# Substitutions in a minibinder against a bacterial plasmid stabilization protein

The target was a bacterial protein from a plasmid stabilization system. Its binding site was a mostly helical surface where hydrophobic side chains lay among charged ones, many of them arginines.

Target sequence: MKPLAWRPQARIDRQKEVRHYRDHAGPSVAQRLVDASWKALEQVRRDPAIGSPRIGELIEIPGLRSWRVAAFPLIWFYFERADCIDVVRLLGERQDILSIFGEEGGVT

Starting minibinder, 74 residues: MTEHEAALERFRAQLRARFRRERGGLEPLRALLRTPAGQRFMRKLESKSPAEIDANAEFYVDVLEDWYEALLEP

Predicted structure:
Amino acid sequence: MKPLAWRPQARIDRQKEVRHYRDHAGPSVAQRLVDASWKALEQVRRDPAIGSPRIGELIEIPGLRSWRVAAFPLIWFYFERADCIDVVRLLGERQDILSIFGEEGGVT
Amino acid sequence: MTEHEAALERFRAQLRARFRRERGGLEPLRALLRTPAGQRFMRKLESKSPAEIDANAEFYVDVLEDWYEALLEP
Repeated sequence: MKPLAWRPQARIDRQKEVRHYRDHAGPSVAQRLVDASWKALEQVRRDPAIGSPRIGELIEIPGLRSWRVAAFPLIWFYFERADCIDVVRLLGERQDILSIFGEEGGVT
Repeated sequence: MTEHEAALERFRAQLRARFRRERGGLEPLRALLRTPAGQRFMRKLESKSPAEIDANAEFYVDVLEDWYEALLEP
């Protein structure tokens, strides 16, 4: 299985979501988020093609795939690279994804 | 020492190094490993092959640090 490579913003996204759920929903919910978010990445590492290319196609970022965190309204965005899984962002389902990626030129 | 035991010790050394660097010492790691969640995680990891442990060590260390943050960090 390919290792994860973390973009700085993806690390920030992850930390922000964990702290948000701990502070607003309690440590039990935050624990479930941590577990579910890492299970989602484990699934991607096992089979990188499992993530949908649909959002990447809509926002014109070729190769960008998305994979949802079970039971939470959060989506991992990543590329499969030759030697790693390039973890780009962890975003909420209702965030303006096109605007977010448009502002971050050079995502690829 | 078996190949499996050697892989686990390499992982534990990496885990201790991460907590010393990022959390100021081993007390946070000891607290995490006393929790049921930490114990379940370690049992699952201990059942994996030496190759899988070595290849995924950084991934597992990241998971455990996130669990510490979620459960125990003030």

The binder met this surface mainly through its fourth helix. Binder residues Phe59, Asp62, Val63 and Asp66 gathered around target Trp38, while Trp67 lay against target Val34 and Asp35. Toward either end, binder Asn56 reached target Arg45, and binder Glu69 reached target Arg19 and Arg22. All structures and binding outcomes here came from computation rather than measurement.

Each variant was compared with the baseline, meaning the best design up to that point.

## 1. L71E

The L71E substitution in the binder greatly weakened predicted binding to the target. Leu71, near the end of the fourth helix, had rested against target Gln31. With glutamate, the binder could not be placed reliably, so the cost of putting a charge at that contact could only be inferred.

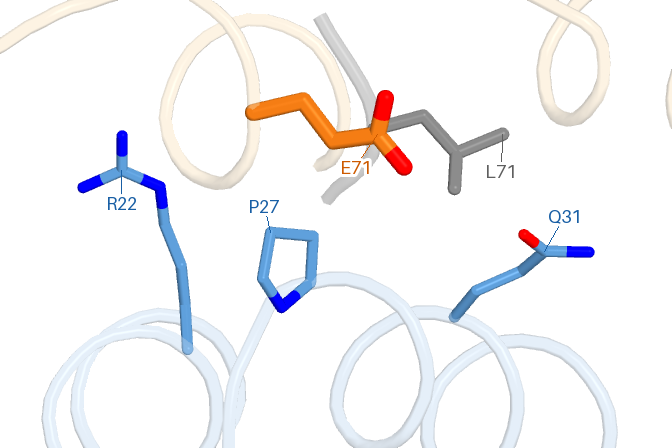
L71E near target Arg22, Pro27 and Gln31, with the old side chain in gray, the new one in orange and target residues in blue. In every panel, a dashed line is a polar contact in that particular model; the discussion ignores those that don't recur across predictions.

## 2. N56R

In the presence of N56R, modelled binding appeared sharply diminished. Asn56 had formed a hydrogen bond to target Arg45, and the variant gave no dependable structure of the complex. Repulsion between the two arginines was a plausible cause.

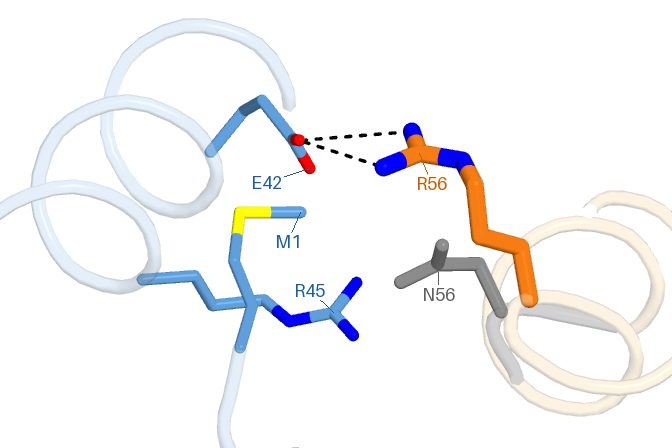
N56R beside target Met1, Glu42 and Arg45.

## 3. D66I

Predicted binding after D66I was much weaker. Asp66 had lain against target Arg14, Val34 and Trp38, forming a salt bridge with the arginine and a hydrogen bond with the tryptophan. An isoleucine side chain could supply neither polar interaction, which may have contributed, although the variant's position on the target remained uncertain.

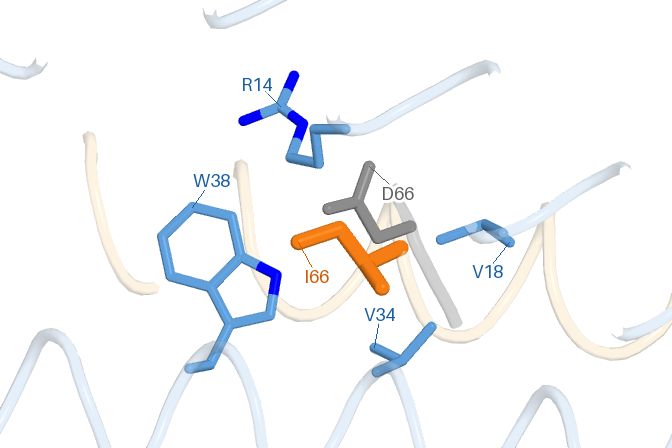
D66I laid onto the earlier design's pose, with target Arg14, Val18, Val34 and Trp38.

## 4. D66M

For D66M, the computed verdict was worse binding. Methionine, more flexible and better suited to a helix than isoleucine, cost less, but it too lacked a charge to pair with target Arg14. No trustworthy arrangement of the complex emerged, and the starting design remained the baseline.

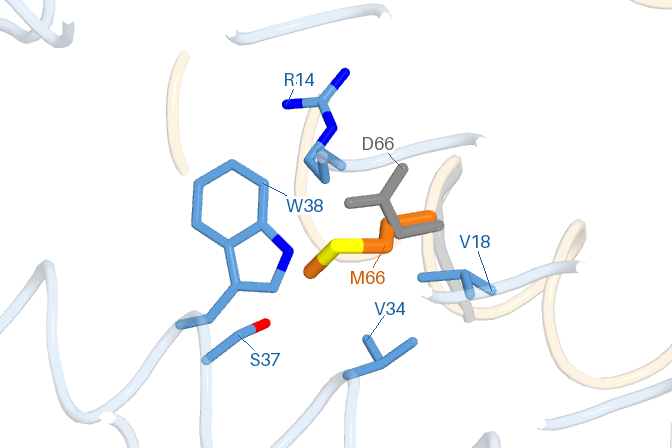
D66M superimposed on the earlier design's pose, with target Arg14, Val34, Ser37 and Trp38.

## 5. V63Q

Against the target, V63Q made for a far better predicted binder. Glutamine touched target Trp38 just as valine had, so the local contacts did not explain the gain; its greater preference for helices may have helped. Farther along, binder Glu69 gained a salt bridge with target Arg22, and binder Ala70 met target Gln31. A backbone hydrogen bond to Arg22 passed from binder Glu73 to Leu72. This variant became the baseline.

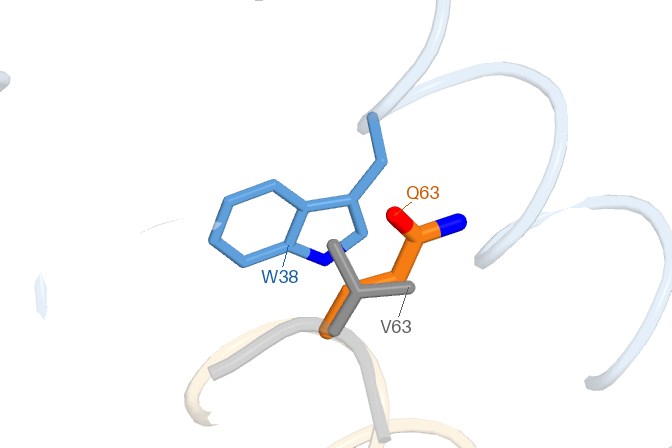
V63Q next to target Trp38.

## 6. Q63Y

Introducing Q63Y into the binder strengthened predicted binding. Tyrosine kept the contact with target Trp38, extended to Val34 and formed a hydrogen bond to Asp35. Its ring and hydroxyl probably suited a hydrophobic patch with an acidic edge. Although binder Leu72 lost its backbone hydrogen bond to target Arg22, Tyr63 was carried forward.

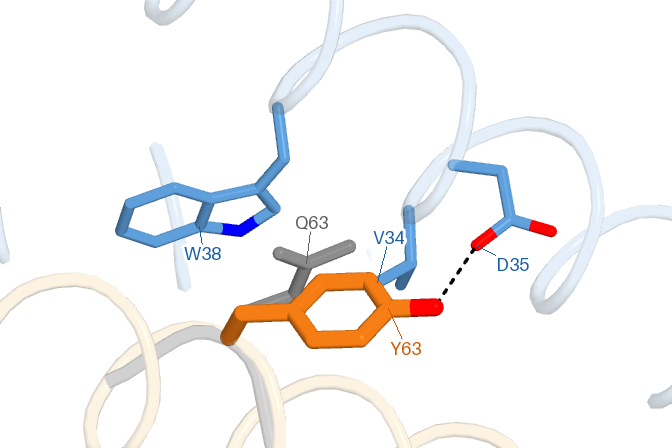
Q63Y with target Val34, Asp35 and Trp38.

## 7. D66Q

With D66Q present, computed binding appeared greatly diminished. Glutamine touched target Trp6, Arg14 and Trp38, but the salt bridge to Arg14 became a hydrogen bond, and the hydrogen bond to Trp38 disappeared. The binder also shifted: its Glu69 left target Val18 and Arg19 to pair with Arg14, and its Ala70 met Val18. Keeping a polar side chain was apparently not enough to preserve the arrangement.

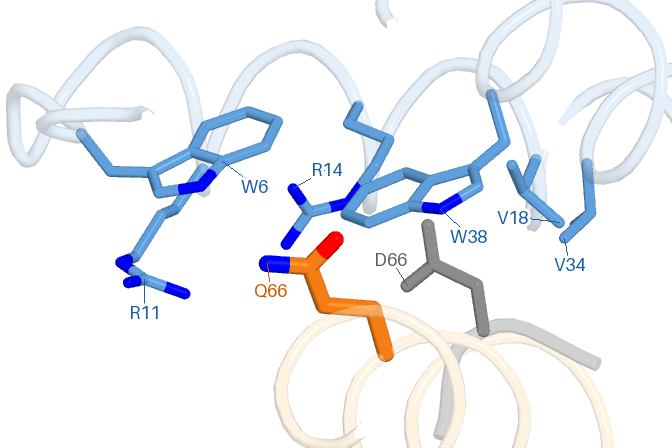
D66Q among target Trp6, Arg11, Arg14, Val18, Val34 and Trp38.

## 8. D66I

Binding after D66I, now made in the Tyr63 baseline, was predicted to be much weaker. Isoleucine retained the packing against target Arg14, Val34 and Trp38 without the aspartate's salt bridge or hydrogen bond. A new hydrogen bond from binder Asp62 to target Trp6 evidently did not compensate.

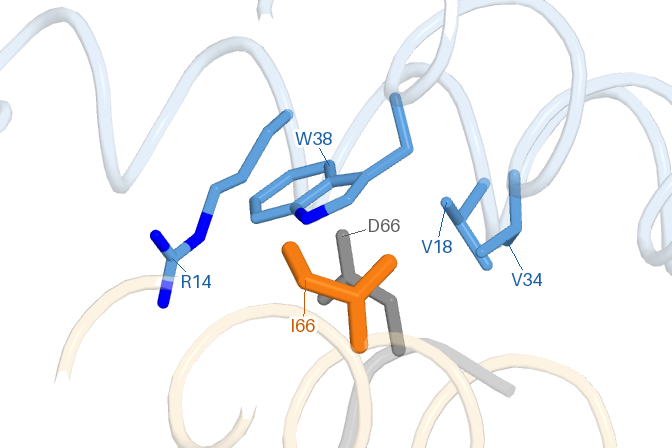
D66I facing target Arg14, Val18, Val34 and Trp38.

## 9. D66A

The prediction for D66A was worse binding. Alanine still touched target Val34 and Trp38 but no longer reached Arg14, and binder Glu69 lost its contacts with target Val18 and Arg19. Binder Asp62 gained polar links to target Trp6 and Arg11, while binder Arg18 approached the like charge of Arg11. Alanine cost less than isoleucine, perhaps because a side chain branched at its beta carbon fitted the helix less well.

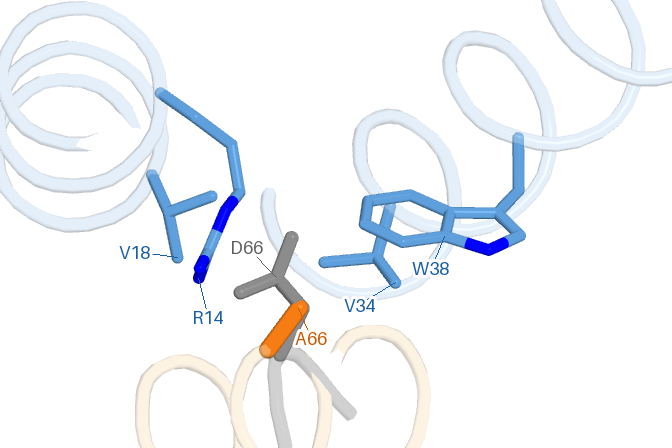
D66A with target Arg14, Val18, Val34 and Trp38.

## 10. D62Y

D62Y made for a far worse binder in the predictions. Asp62 had rested against target Trp38, and tyrosine added contacts with Trp6 and Arg14. However, the substitution removed a negative charge near target arginines, and binder Arg18 now lay close to target Arg14. Poorer charge balance may have outweighed the extra packing.

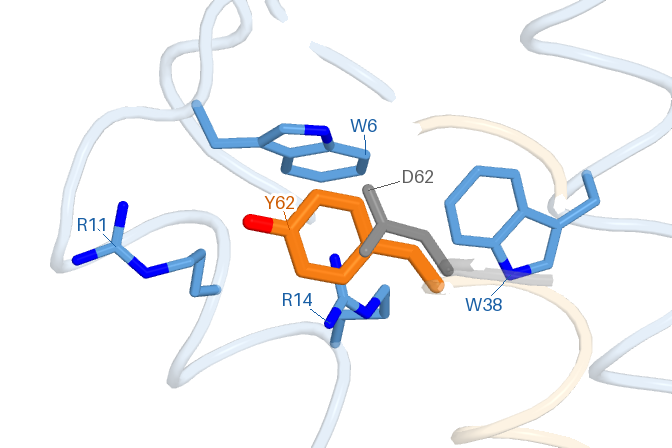
D62Y near target Trp6, Arg11, Arg14 and Trp38.

## 11. D62W

Placing D62W in the binder severely weakened modelled binding. The new tryptophan lay against target Trp6 instead of Trp38, and binder Phe59 lost its contact with target Glu42. Together, the two aromatic variants suggested that position 62 favored a small or acidic side chain, though they could not separate size from charge.

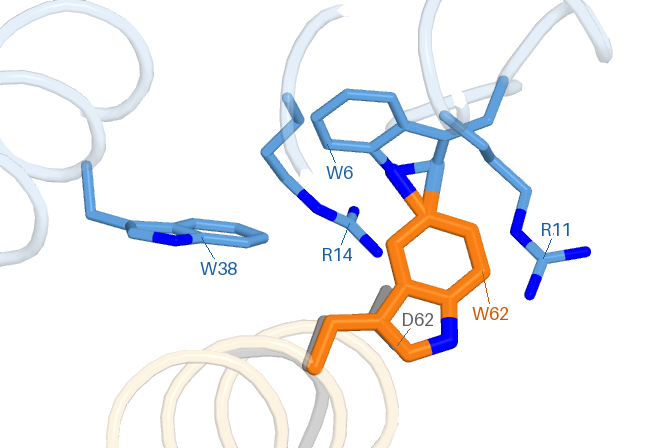
D62W beside target Trp6, Arg11, Arg14 and Trp38.

## 12. D66F

In the presence of D66F, predicted binding appeared diminished. The ring kept the aspartate's packing partners and added target Val18, but gave up its polar bonds. Binder Tyr63 lost contact with target Val34, and binder Glu69 stopped packing against target Val18 and Arg19, possibly through crowding. Binder Asp62 bonded to target Trp6 and binder Glu65 paired with target Arg11, although binder Arg18 also drew near that positive charge.

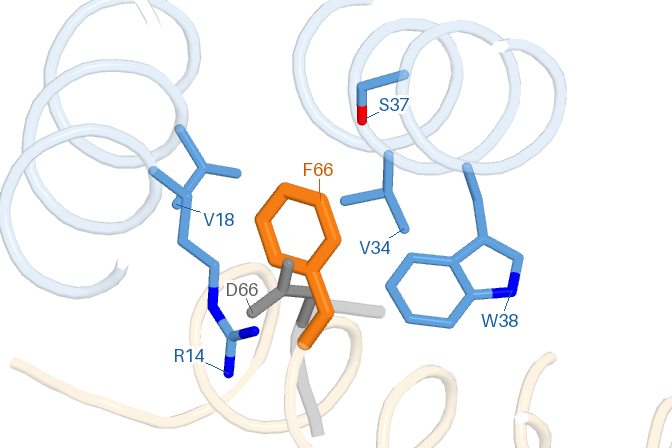
D66F among target Arg14, Val18, Val34, Ser37 and Trp38.

## 13. D66L

Computed binding after D66L was weaker. Leucine covered target Arg14, Val34 and Trp38 without the salt bridge or hydrogen bond. Again binder Asp62 bonded to target Trp6, and binder Arg18 came close to target Arg11. In this baseline, hydrophobic contact seemed an incomplete replacement for the carboxylate, and Asp66 was retained.

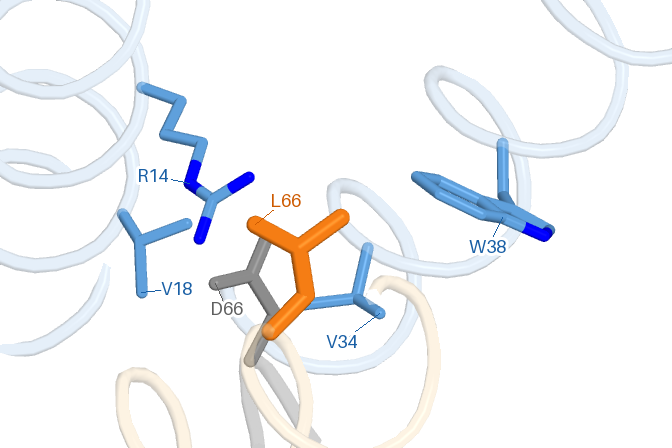
D66L against target Arg14, Val18, Val34 and Trp38.

## 14. W67Y

For W67Y, the computed verdict was better binding. In the baseline, Trp67 had touched target Gln31 and formed a hydrogen bond to Asp35. Tyrosine preserved both interactions and also packed against Val34 and Asp35, suggesting that the smaller ring sat more snugly on the target helix.

Nearby, binder Tyr63 settled against target Asp35, binder Leu71 met target Pro27, and binder Glu73 regained its backbone hydrogen bond to target Arg22. Binder Glu69 lost its salt bridge to Arg22, and binder Ala70 left Gln31. Tyr67 joined Tyr63 in the baseline.

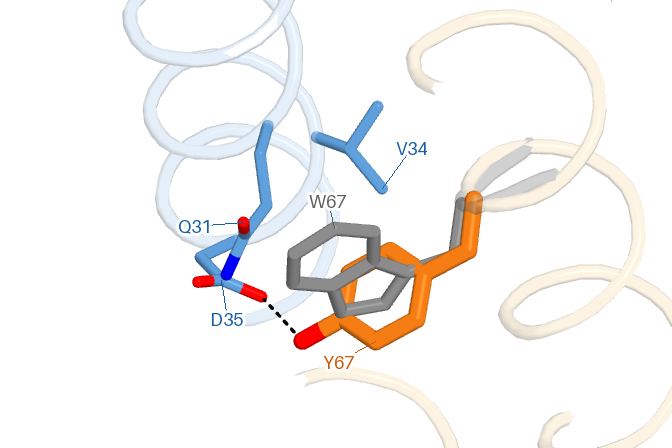
W67Y with target Gln31, Val34 and Asp35.

## 15. A70W

Against the target, A70W made for a far worse predicted binder. Ala70 had touched only target Ala30, whereas tryptophan spread across Val18, Pro27, Ala30, Gln31 and Val34, with a backbone hydrogen bond to Arg22. Meanwhile, binder Tyr63 and Asp66 both lost target Val34, and binder Glu69 lost target Val18. The bulky ring probably acted as a wedge, making its own contacts at its neighbors' expense.

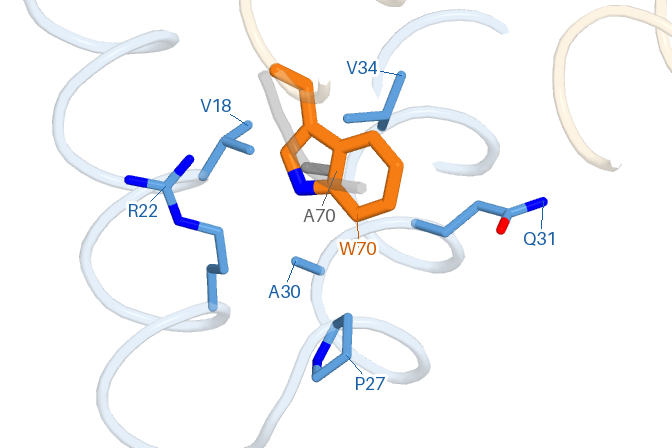
A70W among target Val18, Arg22, Pro27, Ala30, Gln31 and Val34.

## 16. Y67H

The Y67H substitution greatly weakened predicted binding. Histidine retained the contacts with target Gln31 and Val34 and the hydrogen bond to Asp35, losing only the packing against Asp35. So small a change did not fully explain the outcome, although the smaller, more polar ring may have covered this surface less effectively.

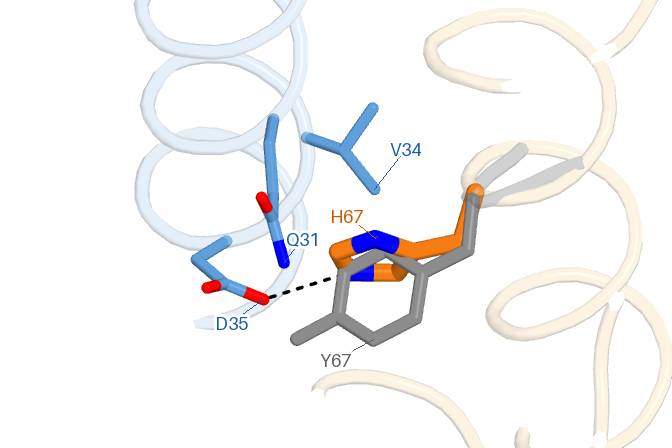
Y67H beside target Gln31, Val34 and Asp35.

## 17. L72A

With L72A present, modelled binding appeared diminished. Leu72 had only grazed target Arg22. Alanine formed a backbone hydrogen bond to that arginine and binder Glu69 gained a salt bridge with it, but binder Glu73 lost its own bond there and binder Leu71 left target Pro27. The leucine may therefore have helped indirectly, by positioning the end of the helix.

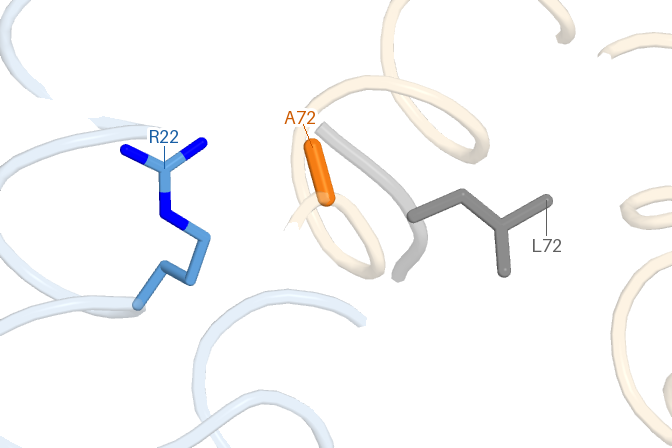
L72A next to target Arg22.

## 18. D66L

Predicted binding after D66L, made in the baseline carrying both tyrosines, was about the same. Leucine again packed against target Arg14, Val34 and Trp38 without the aspartate's polar bonds. This time binder Phe59 gained a backbone hydrogen bond to Trp38, and binder Asp62 leaned on Arg14, which may have compensated. Binder Arg18 also approached Arg14, while binder Glu69 lost its contact with target Val18 and its salt bridge to Arg19. Asp66 stayed in the baseline, but the cost of replacing it evidently depended on the surrounding sequence.

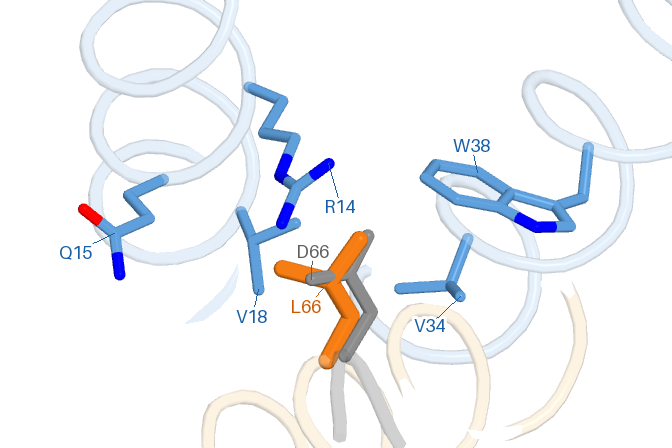
D66L with target Arg14, Gln15, Val18, Val34 and Trp38.

## The best design and the target's preferences

The best design differed from the start by V63Y and W67Y. It ranked far above the start in predicted binding, and its interface was modelled with confidence.

Final sequence: MTEHEAALERFRAQLRARFRRERGGLEPLRALLRTPAGQRFMRKLESKSPAEIDANAEFYVDYLEDYYEALLEP

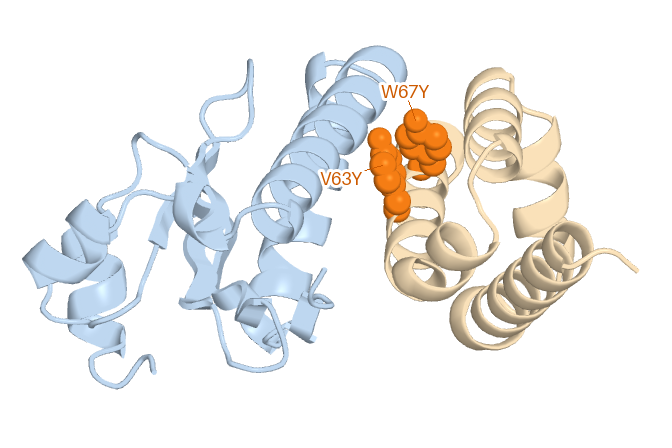
The final complex, with the target in pale blue, the binder in pale orange and the side chains that differ from the start as orange spheres.

The predictions favored a binder helix with an aromatic face. Phe59 lay against target Leu4, Trp38, Glu42 and Arg45, although it was never varied. Tyrosine was the best residue tried at both 63 and 67, probably because each ring could cover target Val34 while its hydroxyl reached Asp35.

Around this face, the predictions favored polar or acidic partners for the target's arginines: binder Asn56 for Arg45, Asp66 for Arg14, and the unvaried Glu69 for Arg19. Nothing tried surpassed aspartate at 66, and leucine matched it only once Tyr67 was present. The preferred binder also kept a small acid at 62, a compact alanine at 70 and leucines at 71 and 72.

The choices to avoid, as predicted, were arginine at 56, large aromatics at 62, glutamine or isoleucine in particular at 66, histidine at 67, tryptophan at 70 and glutamate at 71. Broader contact alone was a poor guide, and the target appeared to favor side chains that matched its local chemistry while leaving room for their neighbors.